Scientist: The target is a DUF5714 domain-containing protein from Bacillota: MEERLNNFDLYGYITAQCLKYYSESPSKPPLEMAEALMEHPDFLMHCPEHHYLVPAVLLTAACRMQGRPADDLAKLLEETQTRSKNVLGAFCGLYGACGAAIGIGIYASVLTNTTPYSVETWSAVNLGTAESLLEMAKINGPRCCKRNTYLALQYASSFSREHLGIDLADCGAIQCTHSARNKECKRGQCPFYQQSV

The starting nanobody, numbered sequentially like the target, is: EVQLLESGGGEVQPGGSLRLSCAASGFTFSKSIMSWYRQAPGKQREWVSVITSDGDTAYAESVKGRFTISRDNAKNTLYLQMSSLRAEDTAVYYCTSYVKEDPRRGRFKDYWGQGTLVTVKP

A model of the two together, with the target as the first chain:
Amino acid sequence: MEERLNNFDLYGYITAQCLKYYSESPSKPPLEMAEALMEHPDFLMHCPEHHYLVPAVLLTAACRMQGRPADDLAKLLEETQTRSKNVLGAFCGLYGACGAAIGIGIYASVLTNTTPYSVETWSAVNLGTAESLLEMAKINGPRCCKRNTYLALQYASSFSREHLGIDLADCGAIQCTHSARNKECKRGQCPFYQQSV
Amino acid sequence: EVQLLESGGGEVQPGGSLRLSCAASGFTFSKSIMSWYRQAPGKQREWVSVITSDGDTAYAESVKGRFTISRDNAKNTLYLQMSSLRAEDTAVYYCTSYVKEDPRRGRFKDYWGQGTLVTVKP
């Protein structure tokens, strides 16, 4: 829903925070950056900004592992934001491809400078989207943007190592803190649901 | 034709200040990512600072707290305010612009100015 998403510039916020995290010591792993960003009150439970969040935190961590200057990260984030905005809201239901999974492909594509004409990197970029999407599709609906973000970030560690040669830190155990505000939460059917007794 | 023209370099004493300017033309300045680089004699070129189209900034650790990057989109001009200058800041300073050439193909190109010399006396 476009009107819900245009009141605060979440895309600009994600970029600004990623550049800030980039210079911090010690560095934040992607999951920690994503959790901090999703705590912002205008970051809705379900919204298309998750499509940018996923590749943005991955690029921030990957560029840091590569020792790139911050202007390289700024360039990659600008391109990533542009591409992520083309993955419209409701994409997962209307087109059968979750934007968080496409976000893995975008992350790989901007790092490798992949185009439709690329020979060597095209397959890996598409595998990133396909394999993360497959993991998400194993769980029945309704969709949860937080769940799919977590699934994408979990997958990104092995993907980055195997296909990009980048050793991102694995996610630890993930316990979702968003269940109470999610009216569509699958609770025990979600792998990240935090059961309290 | 993309053009980047730096100015404002010169000699200063340690602890002094200088303001560098970079006049830009030939592209949509307000949508570009702009950076400063520098190259000291006998050394490799190093990144100094970046400013995004939205005005977010980052700095190399060696200049943080002493240098301030800014942009004036109405004048198509990039600035670097340098203060508390040290001998190790002596270098040729380059303005750079990261410009999208073909948005559909995701292609970008870096453009570079000719540089302006900053000399901080020993």

Colleague: The structures and outcomes here are computed predictions, plausible but unverified by measurement.

Scientist: The binder's Ser35, in CDR1, hydrogen-bonds to the target's Asp71. Does S35T enhance affinity over the starting design?

Colleague: No, predicted affinity is greatly diminished, and no reliable pose emerges. Threonine keeps the hydroxyl, so its extra methyl probably crowds a tight site.

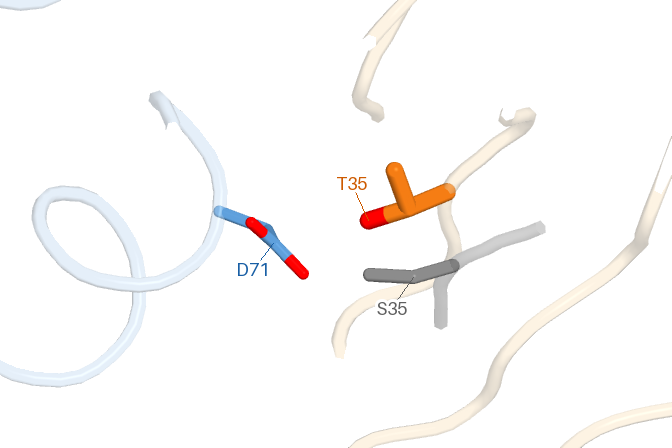
S35T beside target Asp71, with the old side chain gray, the new one orange and the target blue. Only one of the repeated predictions is pictured each time, with dashes for its possible hydrogen bonds; the text follows the consensus of the predictions, so the two can differ.

Scientist: Ile33, also in CDR1, rests against target Ala74, Lys75 and Glu78. Does binding go down after I33S?

Colleague: Yes, predicted binding falls sharply, with no convincing placement of the binder. Serine is probably too small and polar to cover that stretch of helix.

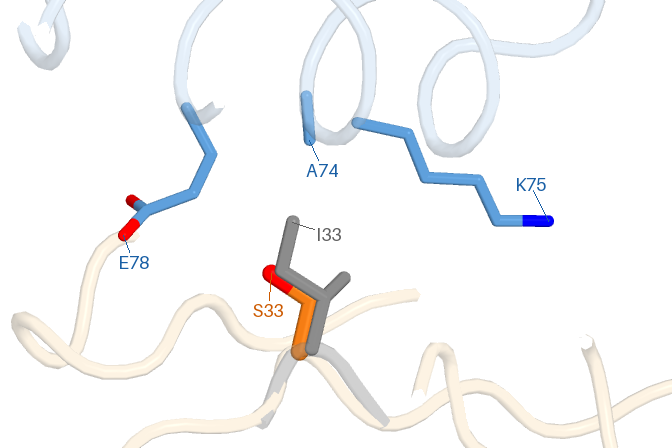
I33S laid onto the earlier design's pose, with target Ala74, Lys75 and Glu78.

Scientist: In CDR3, Arg105 touches target Tyr117, and Asp110 forms a salt bridge with target Lys75. Is R105F+D110E beneficial, detrimental or neutral?

Colleague: Beneficial in the prediction, so this becomes the baseline. Phe105 lies against target Thr115, Pro116 and Tyr117, and makes a backbone hydrogen bond with target Arg83. Glu110 has no lasting contact. The ring plausibly suits that target loop, though this design cannot separate the two mutations.

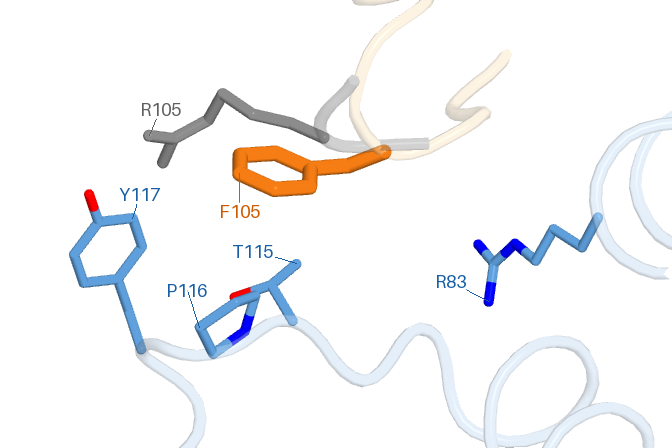
R105F with target Arg83, Thr115, Pro116 and Tyr117.

Scientist: D54G+F105R replaces CDR2's Asp54, which has no stable partner, and that loop-contacting phenylalanine. Would it be worth keeping?

Colleague: No, modelled binding declines steeply. Gly54 only grazes target Glu78, and Arg105 only grazes target Thr115. Binder Ser53 gains a hydrogen bond to Glu78, but lost loop packing, added glycine flexibility or both may outweigh it.

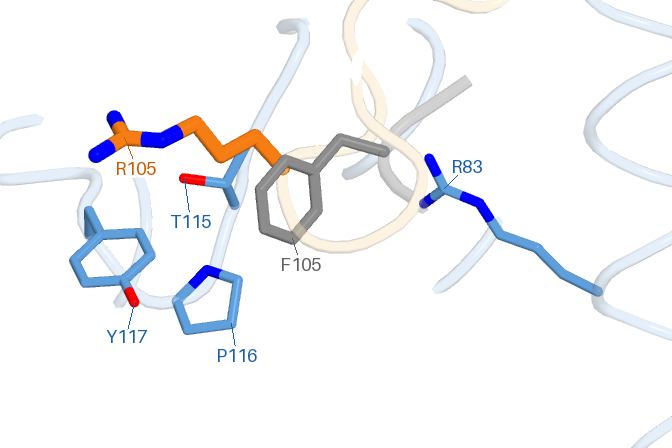
F105R with target Arg83, Thr115, Pro116 and Tyr117.

Scientist: Tyr59 in CDR2 brushes target Ser23, and Gly106 in CDR3 brushes target Glu79. Where does Y59L+G106P stand against the baseline?

Colleague: Far behind in predicted binding. Leu59 has no consistent contact, while Pro106 meets target Arg83. Binder Phe108 and Glu110 pick up target Glu79 and Lys75, respectively, but binder Val50 loses target Ala70 and binder Tyr98 loses target Asp71. Proline may reshape CDR3, although either mutation could be responsible.

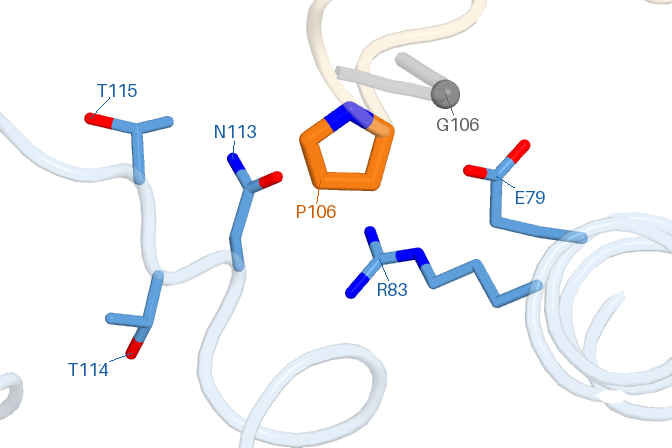
G106P with target Glu79, Arg83, Asn113, Thr114 and Thr115.

Scientist: Asp56 in CDR2 sits against target Ala16. Does D56T enhance affinity?

Colleague: No, computed affinity is diminished. Threonine keeps Ala16 and adds target Leu19, so the contacts don't explain the loss.

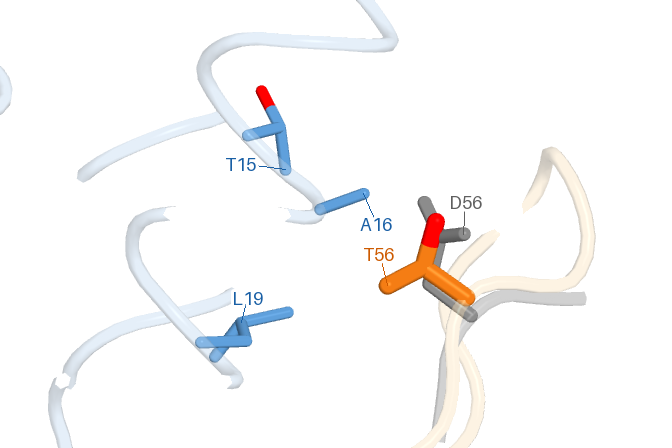
D56T with target Thr15, Ala16 and Leu19.

Scientist: CDR2's Val50 contacts target Ala70 and Asp71. CDR3's Tyr98 hydrogen-bonds to that aspartate and leans on target Lys75. Does binding drop with V50M+Y98I?

Colleague: Yes, it is predicted to drop a long way, and the pose becomes uncertain. Isoleucine cannot supply tyrosine's hydrogen bond, and methionine may be too long; either could disrupt the site.

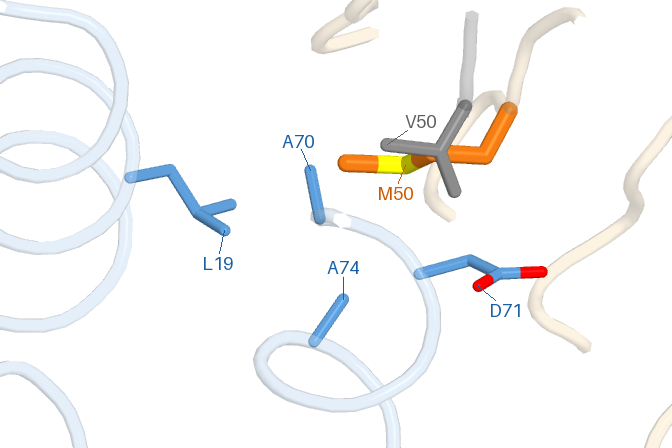
V50M with target Leu19, Ala70, Asp71 and Ala74.

Scientist: Phe108 in CDR3 lies against target Lys75. Is F108Y helpful, harmful or neutral?

Colleague: About neutral in the prediction, so the baseline stays. Tyr108 instead touches target Glu79 and hydrogen-bonds to it, perhaps trading one contact for another of similar value.

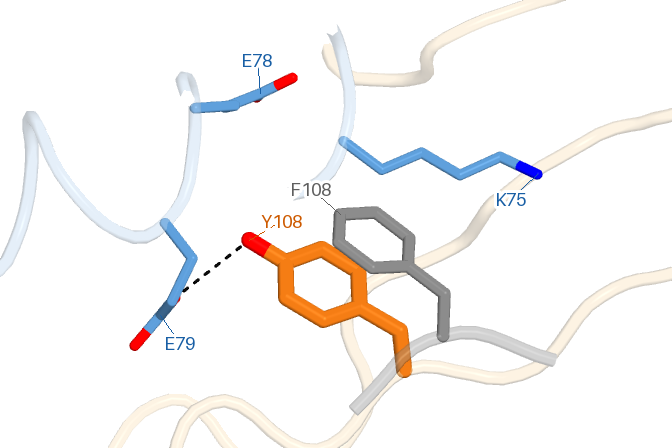
F108Y with target Lys75, Glu78 and Glu79.

Scientist: Binder Gly106 makes only glancing contact with target Glu79. Would G106Y be worth adopting?

Colleague: No, expected binding declines greatly, without a dependable pose. The loop may need glycine's small size or flexibility, which would also fit the proline design.

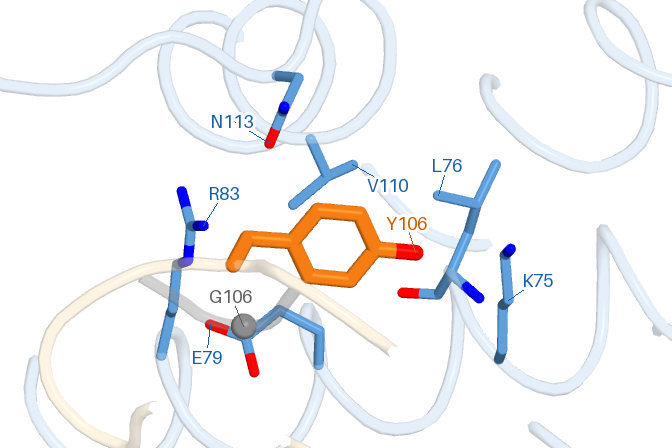
G106Y with target Lys75, Leu76, Glu79, Arg83, Val110 and Asn113.

Scientist: I33V shortens the binder side chain covering target Ala74, Lys75 and Glu78. Where does that design stand?

Colleague: Behind the baseline in modelled binding. Val33 keeps Ala74 and Glu78 but loses Lys75. Binder Ser53 and Phe108 gain contacts with target Glu78 and Glu79, while binder Glu110 approaches the like-charged target Asp71. Valine costs less than serine, suggesting that hydrophobic bulk matters here.

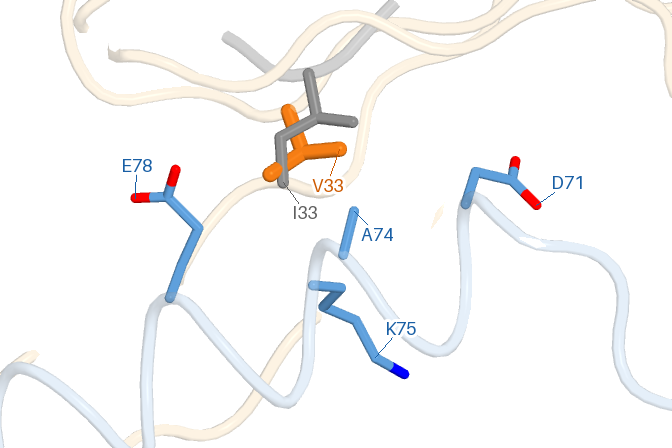
I33V with target Asp71, Ala74, Lys75 and Glu78.

Scientist: Binder Phe105 spans target Thr115, Pro116 and Tyr117. Does F105L show enhanced affinity?

Colleague: No, predicted affinity is lower. Leucine retains only Thr115, and the backbone hydrogen bond with target Arg83 disappears. Hydrophobicity alone seems insufficient without a broad, flat ring.

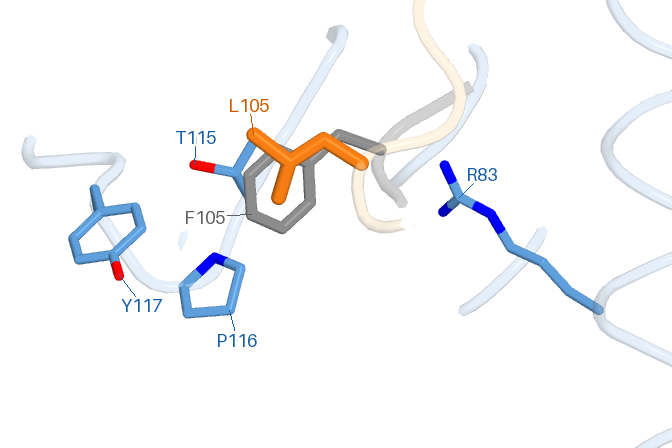
F105L with target Arg83, Thr115, Pro116 and Tyr117.

Scientist: Binder Tyr98 touches target Asp71 and Lys75, hydrogen-bonding to the former. Does binding go down with Y98R?

Colleague: Yes, computed binding goes down sharply, leaving no trustworthy pose. Arginine could in principle pair with Asp71, but it lacks the aromatic ring and may be repelled by Lys75.

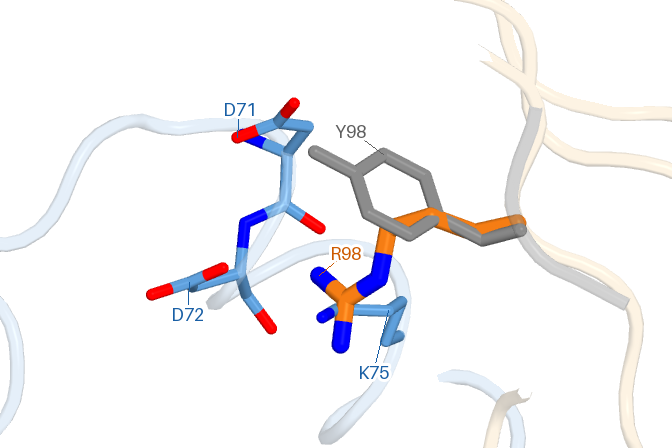
Y98R laid onto the earlier design's pose, with target Asp71, Asp72 and Lys75.

Scientist: F105H swaps the ring lying on target Thr115, Pro116 and Tyr117 for another. Beneficial, detrimental or neutral?

Colleague: Strongly detrimental, by prediction. His105 leaves that loop and merely skims target Glu79 and Arg83. Together with leucine, this suggests the site prefers a ring that is both large and nonpolar.

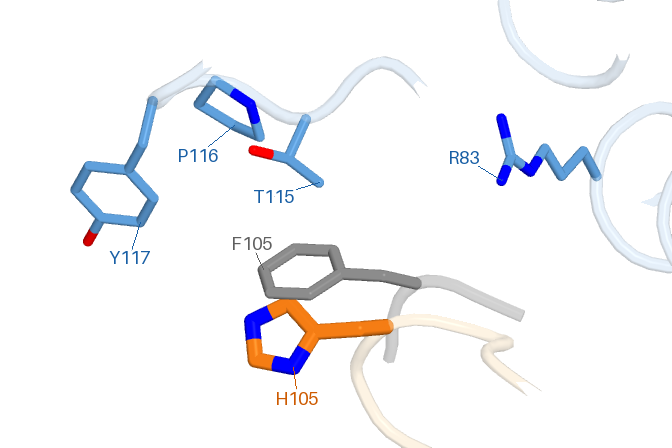
F105H with target Arg83, Thr115, Pro116 and Tyr117.

Scientist: Arg104 in CDR3 has no persistent contact with the target. Would R104E be worth keeping?

Colleague: Yes, predicted binding improves, and it joins the baseline. Glu104 has no regular partner either, so contacts don't explain the gain. Reversing the charge might alter loop shape or longer-range electrostatics.

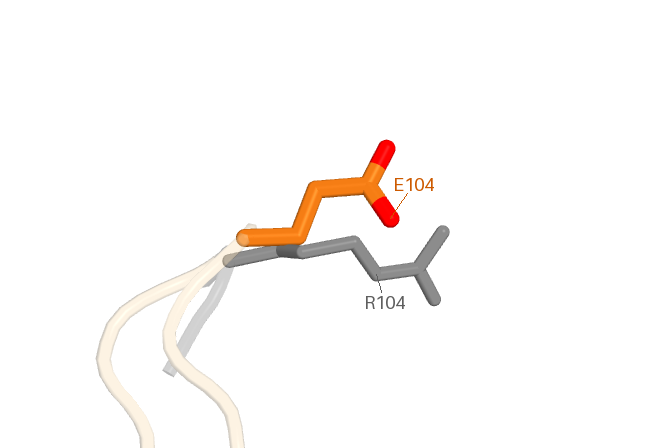
R104E, with no target residue close enough to be drawn.

Scientist: Binder Asp56 still touches target Ala16. Where does D56T stand against this new baseline?

Colleague: Far behind in expected binding. Thr56 keeps Ala16, so the contacts again offer no explanation. Aspartate's charge or backbone preferences may matter.

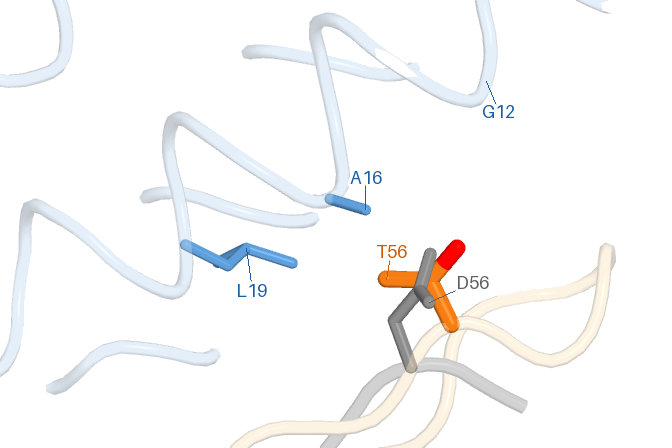
D56T with target Gly12, Ala16 and Leu19.

Scientist: I33V+D56T changes both the isoleucine on target Ala74, Lys75 and Glu78 and the aspartate on target Ala16. Is affinity enhanced?

Colleague: No, modelled affinity is much diminished. Both positions keep those partners, but the pose shifts. Binder Val50 loses target Ala70, and target Asp71 loses binder Tyr98 while binder Glu110 brings a like charge close. These costs probably outweigh new contacts from binder Ser53 and Phe108 to target Glu78 and Glu79.

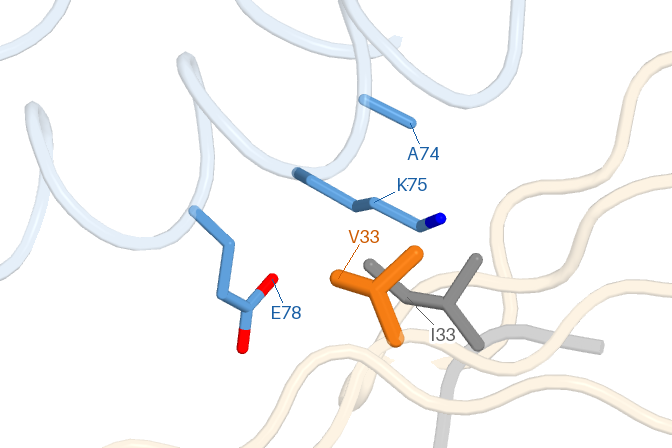
I33V with target Ala74, Lys75 and Glu78.

Scientist: Ala58 in CDR2 lightly touches target Ser23 and Ala70. Does binding go down after A58V?

Colleague: No, predicted binding goes up instead, and the mutation is kept. Val58 nestles against target Leu19 and Ala70, although framework Trp47 loses target Asp71. The added methyl groups likely fill a hydrophobic gap between two target helices.

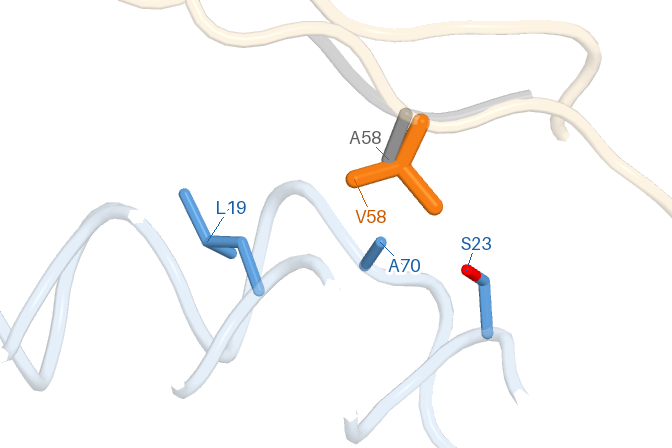
A58V with target Leu19, Ser23 and Ala70.

Scientist: Which design is best overall?

Colleague: A58V+R104E+R105F+D110E, predicted to bind far better than the start, with a confidently modelled interface: EVQLLESGGGEVQPGGSLRLSCAASGFTFSKSIMSWYRQAPGKQREWVSVITSDGDTVYAESVKGRFTISRDNAKNTLYLQMSSLRAEDTAVYYCTSYVKEDPEFGRFKEYWGQGTLVTVKP

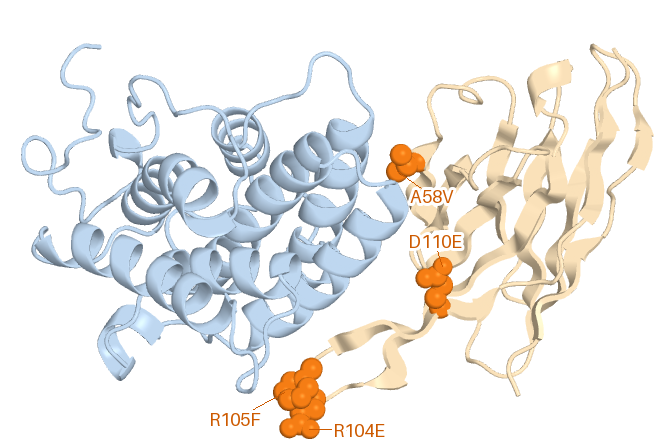
The whole final complex, with the target pale blue, the binder pale orange and side chains that differ from the start as orange spheres.

Scientist: What does this target want from a binder?

Colleague: The predictions favor surrounding target Asp71 with hydroxyl groups from binder Ser35, Tyr37 and Tyr98, supported by hydrophobic Ile33, Trp47 and Val50. Further along that target helix, binder Phe108 covers Lys75 and Glu78, with tyrosine about as good, and binder Lys100 forms a salt bridge with target Glu79.

Beyond this core, they favor a large nonpolar ring at binder position 105 against the target's Thr115–Tyr117 loop, and a compact hydrophobe at 58 against target Leu19 and Ala70. Binder Asp56 and Glu104 are preferred for less clear reasons, while Glu110 has no isolated benefit.

They disfavor shrinking binder Ile33, branching Ser35, removing Tyr98's phenolic ring or adding bulk at Gly106. New contacts at the edge do not appear to compensate for disturbing the core around target Ala70 and Asp71.